Researcher: The target is a DUF6455 family protein from Sulfitobacter sediminilitoris.

Target sequence: MGPSMSEDWIRRFDERMALWRSMRSVTGAELAYGRHSKDVQEDIRKGIITCHECSATRACRLWLADAAQGTPPPFFCPNRERFIRLSEMASVH

Starting nanobody, numbered sequentially: QVQLQESGGGLVQSGGSLRLSCAASRNKVDLGNAGWYRQAPGNQRELVASILFYDLIFYVDSVKGRFTISRDIAENTVYLQMNSLNPEDTAVYYCKGTSYTFLGSNAYWGKGTQVTVSS

Predicted complex (target, then binder):
Amino acid sequence: MGPSMSEDWIRRFDERMALWRSMRSVTGAELAYGRHSKDVQEDIRKGIITCHECSATRACRLWLADAAQGTPPPFFCPNRERFIRLSEMASVH
Amino acid sequence: QVQLQESGGGLVQSGGSLRLSCAASRNKVDLGNAGWYRQAPGNQRELVASILFYDLIFYVDSVKGRFTISRDIAENTVYLQMNSLNPEDTAVYYCKGTSYTFLGSNAYWGKGTQVTVSS
């Protein structure tokens, strides 16, 4: 029998994916168009899991609401180094 | 208005296989997350498998190794190959897609397709 909390999990997952994608957009961590390498795909998977488990979502939303495009990720973010790494990759192609 | 349409459900013997398909309607939307959920009578709907836009895949433990999710981005279609089915897999299977906006998301659900596994 599956877990009885799956609908709450689904809604939370969608919320966390929205924050993940928003952080990538603001920090410039979106990679170029096309398929990512297997290493990059795995790095992204780890980043999404980290956001799903994150306890700082209120701070994340507030930061995103005020952040200018191209702003480095905030110190509270558990994906901070990942977003820096991904943004460096995006700037090269 | 986006609609998702499931197909491929039915009755199958234990140990058998089924392949579910889910296609978006004519009002296509870019789905950043797509997946399959199931609901048995008297239970809450639960995740079975999901696939993110970059082909990142997640399975619930009970189906790992038996089920395979895939998607055709060009056709905006998601598949679930179900092998080694057992009666505990009996449920209505729902396709779900999610589109994303800044700080937000929109979820779209199919109507569901019945999967019945006889012993």

Modeller: Every structure and change in binding here is a prediction, not a measurement.

Researcher: Does swapping the binder's Tyr54 to Phe and Phe102 to Arg improve binding?

Modeller: No, predicted binding drops. In CDR2, Tyr54 hydrogen-bonds to target Arg24 and touches His36, whereas Phe only meets Tyr33. In CDR3, Arg102 trades the ring's packing on target Ser22, Val26 and Leu64 for hydrogen bonds involving backbone atoms. Either swap could be responsible, and the starting sequence remains the working design.

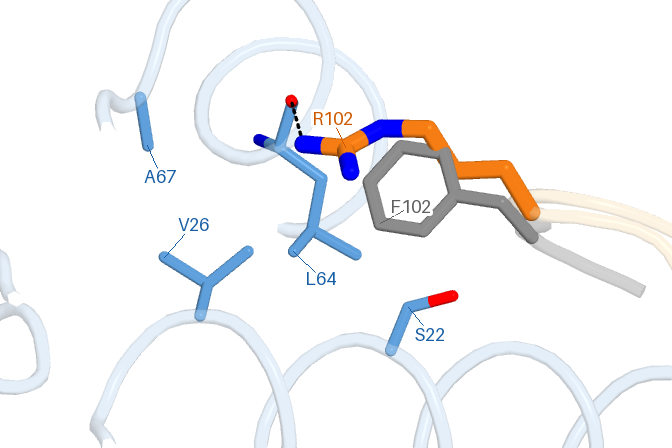
Phe102 to Arg, old side chain gray and new orange, with target Ser22, Val26 and Leu64 in blue. Each close-up shows one of several predicted models, with close polar atoms joined by dashes; the text counts only contacts that most of the models share.

Researcher: Does the mutant with Phe58 to Asp and Phe102 to Leu hold on more tightly?

Modeller: Seemingly not; its predicted grip is far looser, with no reliable pose. Binder Phe58 has no steady contact to lose, but Phe102 covers target Val26 and Leu64. The smaller side chain or the added charge might be to blame.

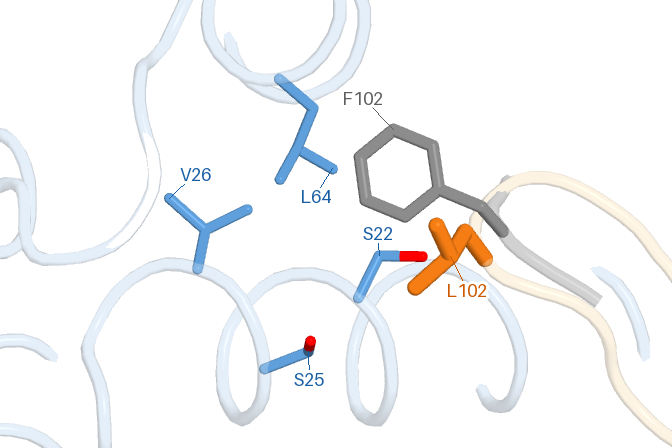
Phe102 to Leu, with target Ser22, Val26 and Leu64.

Researcher: Estimate what Leu56 to Ile with Thr101 to Val does to binding.

Modeller: It likely improves it, so this becomes the working design. Ile56 lies against target Gln41, Ile44 and Arg45, just as Leu does, and Val101, like Thr, only grazes the target. Elsewhere, binder Gln44 gains hydrogen bonds to the backbone of target Met5 and Ser6. The pose may settle differently, but neither swap can take the credit alone.

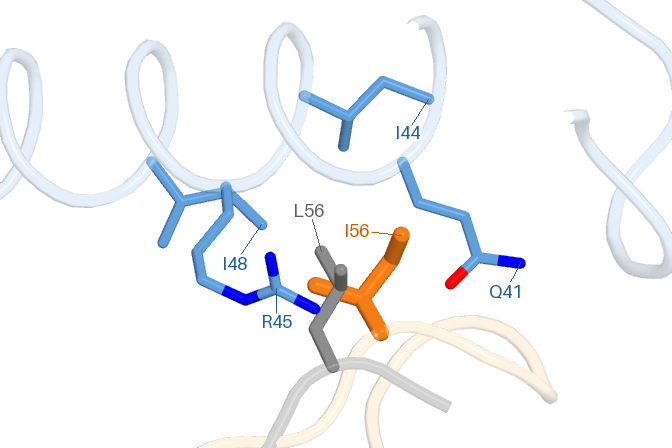
Leu56 to Ile, with target Gln41, Ile44 and Arg45.

Researcher: With Tyr54 to Phe alone, does it bind more or less avidly than the working design?

Modeller: Less avidly, by prediction. The ring moves from target Tyr33 to His36 and Ile44, and binder Gln44 loses its new hydrogen bonds. Only a hydroxyl is removed, so that group seems to matter, although it has no hydrogen bond to the target in this working design.

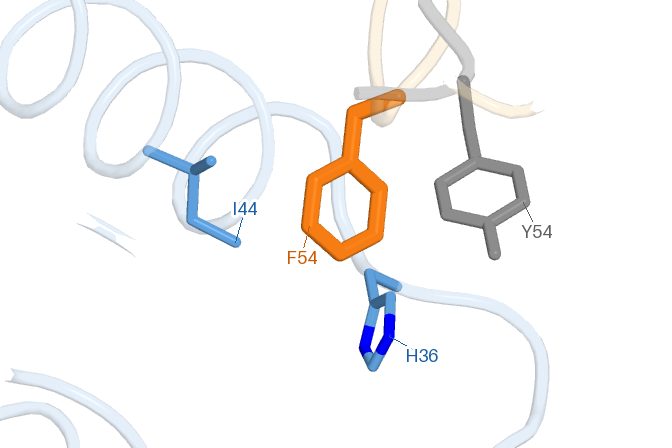
Tyr54 to Phe, the old binder overlaid on the new pose, with target His36 and Ile44.

Researcher: Do Leu52 to Gly and Thr98 to Tyr make it bind better?

Modeller: No, predicted binding is far worse, and no dependable pose emerges. Gly removes the side chain resting on target Phe13 and Met17, while Tyr adds bulk where Thr just brushes target Asp14. A cavity, crowding or both could explain it.

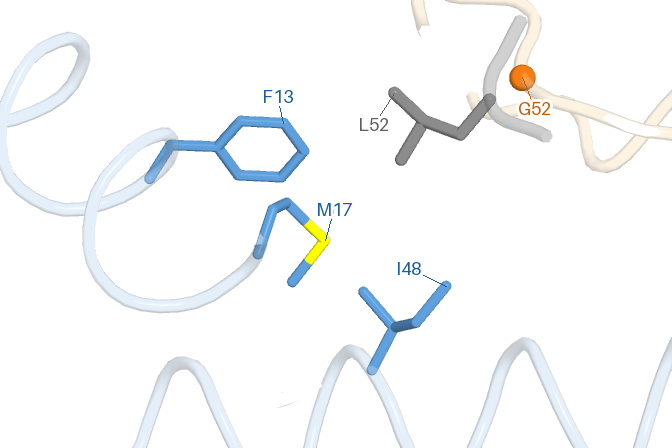
Leu52 to Gly, overlaid on the earlier pose, with target Phe13 and Met17.

Researcher: Does the Phe53 to Glu mutant grip more tightly?

Modeller: Seemingly yes, in the prediction. Phe53 sits against target Trp20, Tyr33 and Ile48; Glu instead forms salt bridges with target Arg21 and Arg24. Pairing with those positive charges apparently outweighs the lost packing and a couple of hydrogen bonds lost near the target's N-terminus. Glu53 joins the working design.

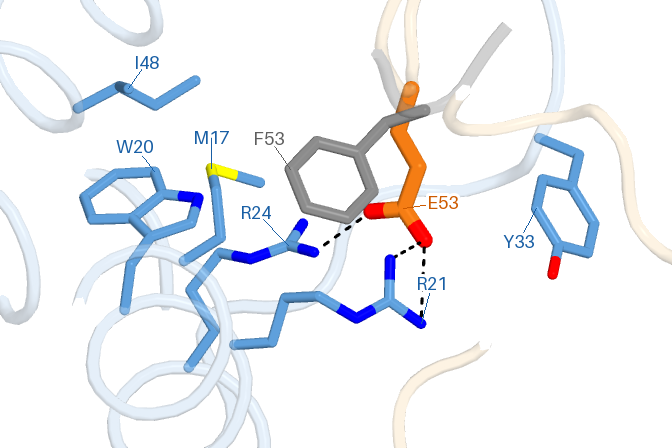
Phe53 to Glu, with target Trp20, Arg21, Arg24, Tyr33 and Ile48.

Researcher: Would you expect Leu52 to Ile to improve, impair or maintain binding?

Modeller: It likely maintains it. Ile keeps target Met17 but loses Phe13, while binder Glu53 picks up a hydrogen bond to target Trp20. A similar hydrophobic side chain seems to suffice, and Leu stays.

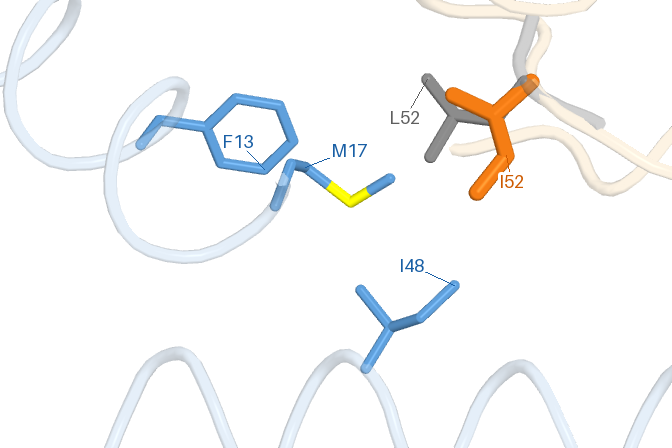
Leu52 to Ile, with target Phe13 and Met17.

Researcher: Is the mutant with Tyr54 to Arg and Ile56 to Ser more or less avid?

Modeller: Far less, as modelled, with no trustworthy pose. In the working design, Tyr54 now hydrogen-bonds to target Arg24, Gln41 and the Leu31 backbone, and nestles among Leu31, His36 and Ile44. Arg would bring positive charge near target Arg24, and Ser would cover less of Gln41, Ile44 and Arg45. Their shares can't be separated.

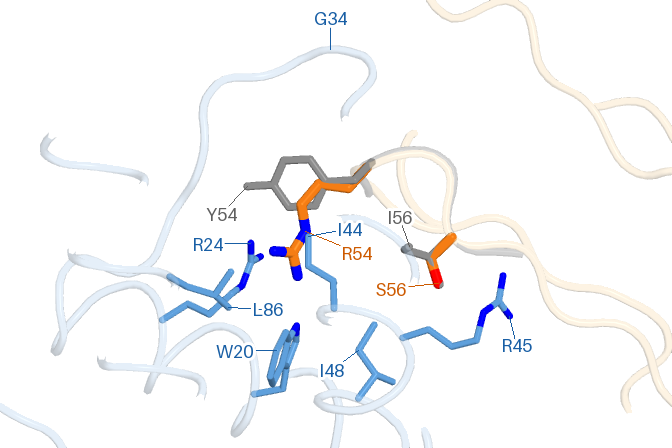
Tyr54 to Arg and Ile56 to Ser, overlaid on the earlier pose, with target Arg24, Ile44 and Arg45.

Researcher: Does binding go up with Phe58 to Met and Phe102 to Tyr?

Modeller: No, it is predicted to stay about the same. Phe58, which by now rests on target Arg45, Ile48 and Ile49, gives way to a Met touching Phe13. Tyr102 preserves the ring's packing and adds a hydrogen bond to the target's Leu64 backbone. Keeping an aromatic ring may be why the pair is tolerated, but neither swap is adopted.

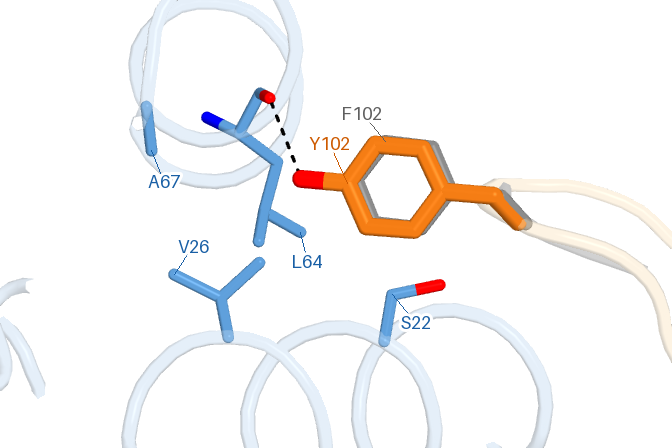
Phe102 to Tyr, with target Ser22, Val26 and Leu64.

Researcher: Does Thr98 to Leu tighten the hold?

Modeller: Seemingly not; the modelled hold loosens. Thr is only at the fringe of target Asp14, whereas Leu presses against it. A greasy group beside a carboxylate may displace water without offering a polar partner, so extra contact need not help.

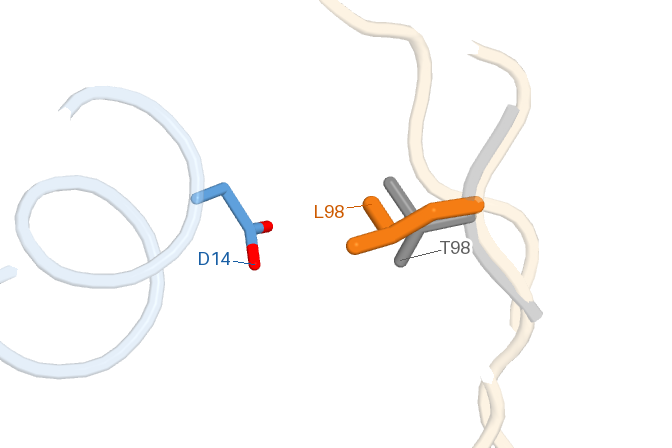
Thr98 to Leu, with target Asp14.

Researcher: What is your estimate for Phe58 to Ile?

Modeller: It likely maintains binding. Ile loses the ring's contacts with target Ile48 and Ile49 and scarcely reaches Arg45. That packing appears dispensable, or is offset by binder Glu53 hydrogen-bonding to target Trp20. The working design keeps Phe.

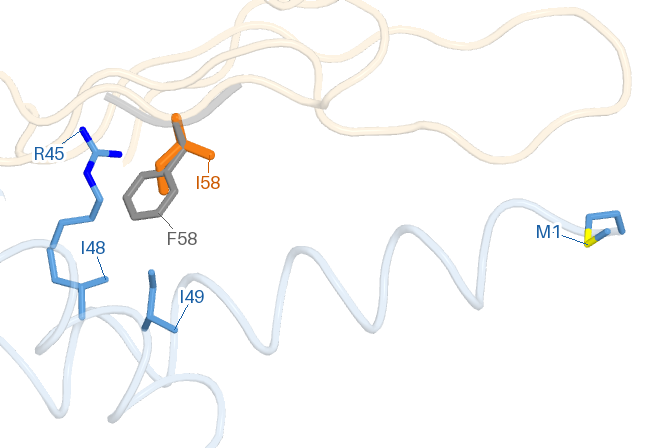
Phe58 to Ile, with target Arg45, Ile48 and Ile49.

Researcher: Does Glu53 to Arg bind more or less avidly?

Modeller: Less avidly, the prediction says. Both salt bridges disappear, and although the new Arg touches target Tyr33, it sits close to the like charge of target Arg21. This supports the idea that negative charge is what suits position 53.

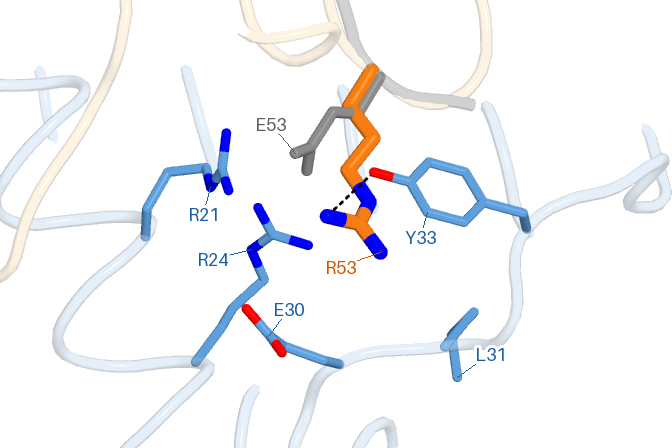
Glu53 to Arg, with target Arg21, Arg24 and Tyr33.

Researcher: Does Ile56 to Asp make it bind better?

Modeller: No, computed binding is about level. Asp exchanges packing on target Gln41, Ile44 and Arg45 for a salt bridge with Arg45, while binder Leu47 and Phe58 lose contacts and Glu53 and Tyr54 gain some. The trade seems even, so Ile stays.

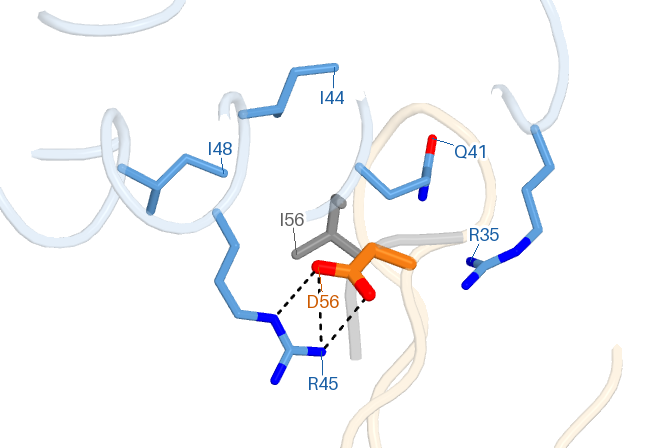
Ile56 to Asp, with target Gln41, Ile44 and Arg45.

Researcher: Do Phe58 to Ile and Leu103 to Gly give a firmer grip?

Modeller: Seemingly not; the predicted grip weakens. Ile58 shifts to target Phe13. Gly103 retains the backbone hydrogen bond to target Ser22 but has no side chain to lay on Leu64. Since Ile58 alone changes little, Gly103 is the likelier cause, through lost packing or a floppier loop.

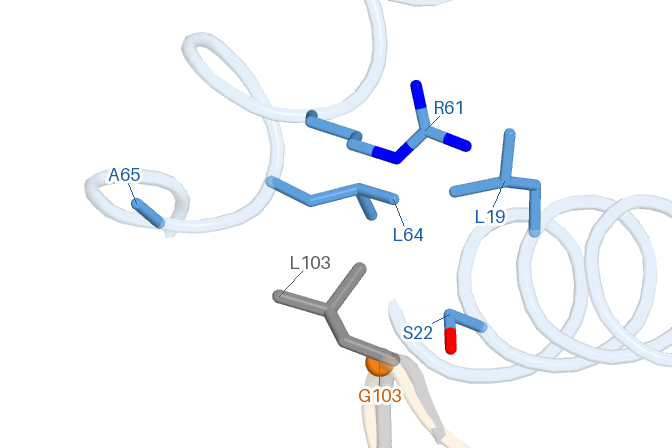
Leu103 to Gly, with target Ser22 and Leu64.

Researcher: Estimate the effect of Tyr100 to Ser.

Modeller: It likely impairs binding. Tyr lies along the target helix over Met17, Ala18 and Arg21. Ser makes a hydrogen bond to Arg21, which apparently cannot replace the ring's broad coverage.

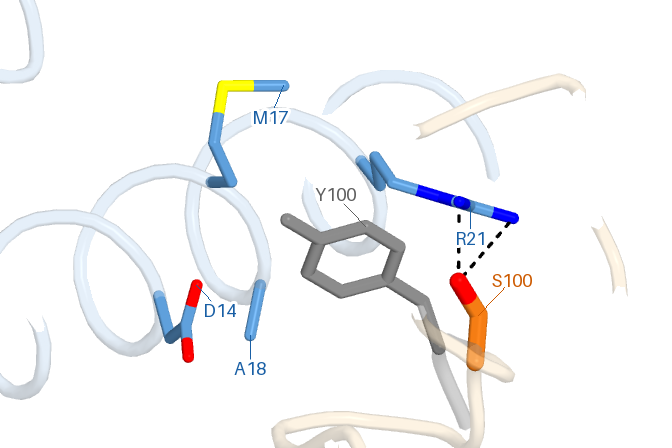
Tyr100 to Ser, with target Met17, Ala18 and Arg21.

Researcher: And with Glu53 to Trp plus Tyr54 to Phe, more avid or less?

Modeller: Far less avid, by prediction. Trp53 leans on target Tyr33 but forfeits both salt bridges. Phe54 still meets target His36 and Ile44 but loses Tyr's hydrogen bonds, and binder Ile56 slips off target Gln41. Both swaps probably contribute, given the earlier single swaps at these positions.

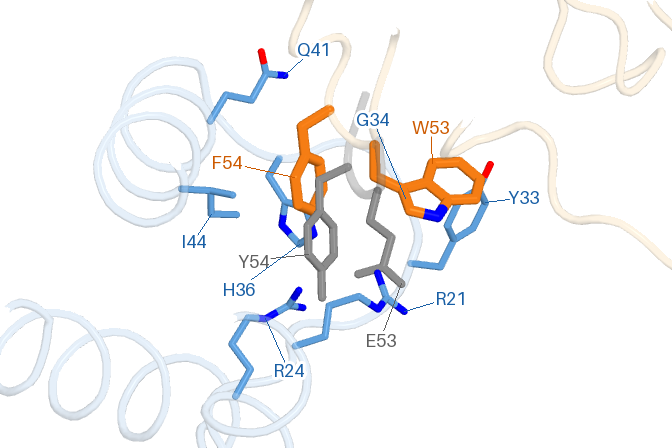
Glu53 to Trp and Tyr54 to Phe, with target Arg21, Arg24, Tyr33, His36 and Ile44.

Researcher: Which design comes out best overall?

Modeller: The one carrying Phe53 to Glu, Leu56 to Ile and Thr101 to Val. It is predicted to bind far better than the start, with a confidently modelled interface.

Final sequence: QVQLQESGGGLVQSGGSLRLSCAASRNKVDLGNAGWYRQAPGNQRELVASILEYDIIFYVDSVKGRFTISRDIAENTVYLQMNSLNPEDTAVYYCKGTSYVFLGSNAYWGKGTQVTVSS

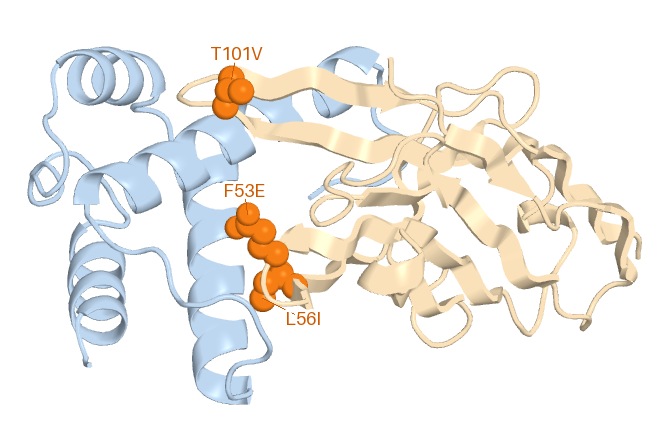
The final complex, target pale blue and binder pale orange, with changed side chains as orange spheres.

Researcher: So what does this target want from a binder?

Modeller: In CDR2, the predictions favor an acidic residue at 53 facing target Arg21 and Arg24, Tyr with its hydroxyl at 54, and Leu or Ile at 52 against target Met17. Position 56 accepts Ile or Asp beside target Arg45, and 58 tolerates other hydrophobic residues.

In CDR3, they favor a ring at 100 along the target helix, with an aromatic at 102 and Leu at 103 covering target Leu64. Binder Lys96 pairs with target Asp14, and framework Tyr37, Leu47 and Trp109 rest on target Trp9 and Ile10, though none of these is varied.

They argue against positive charge near the target's arginines, greasy bulk at 98, and shrinking the side chains at 100 and 103.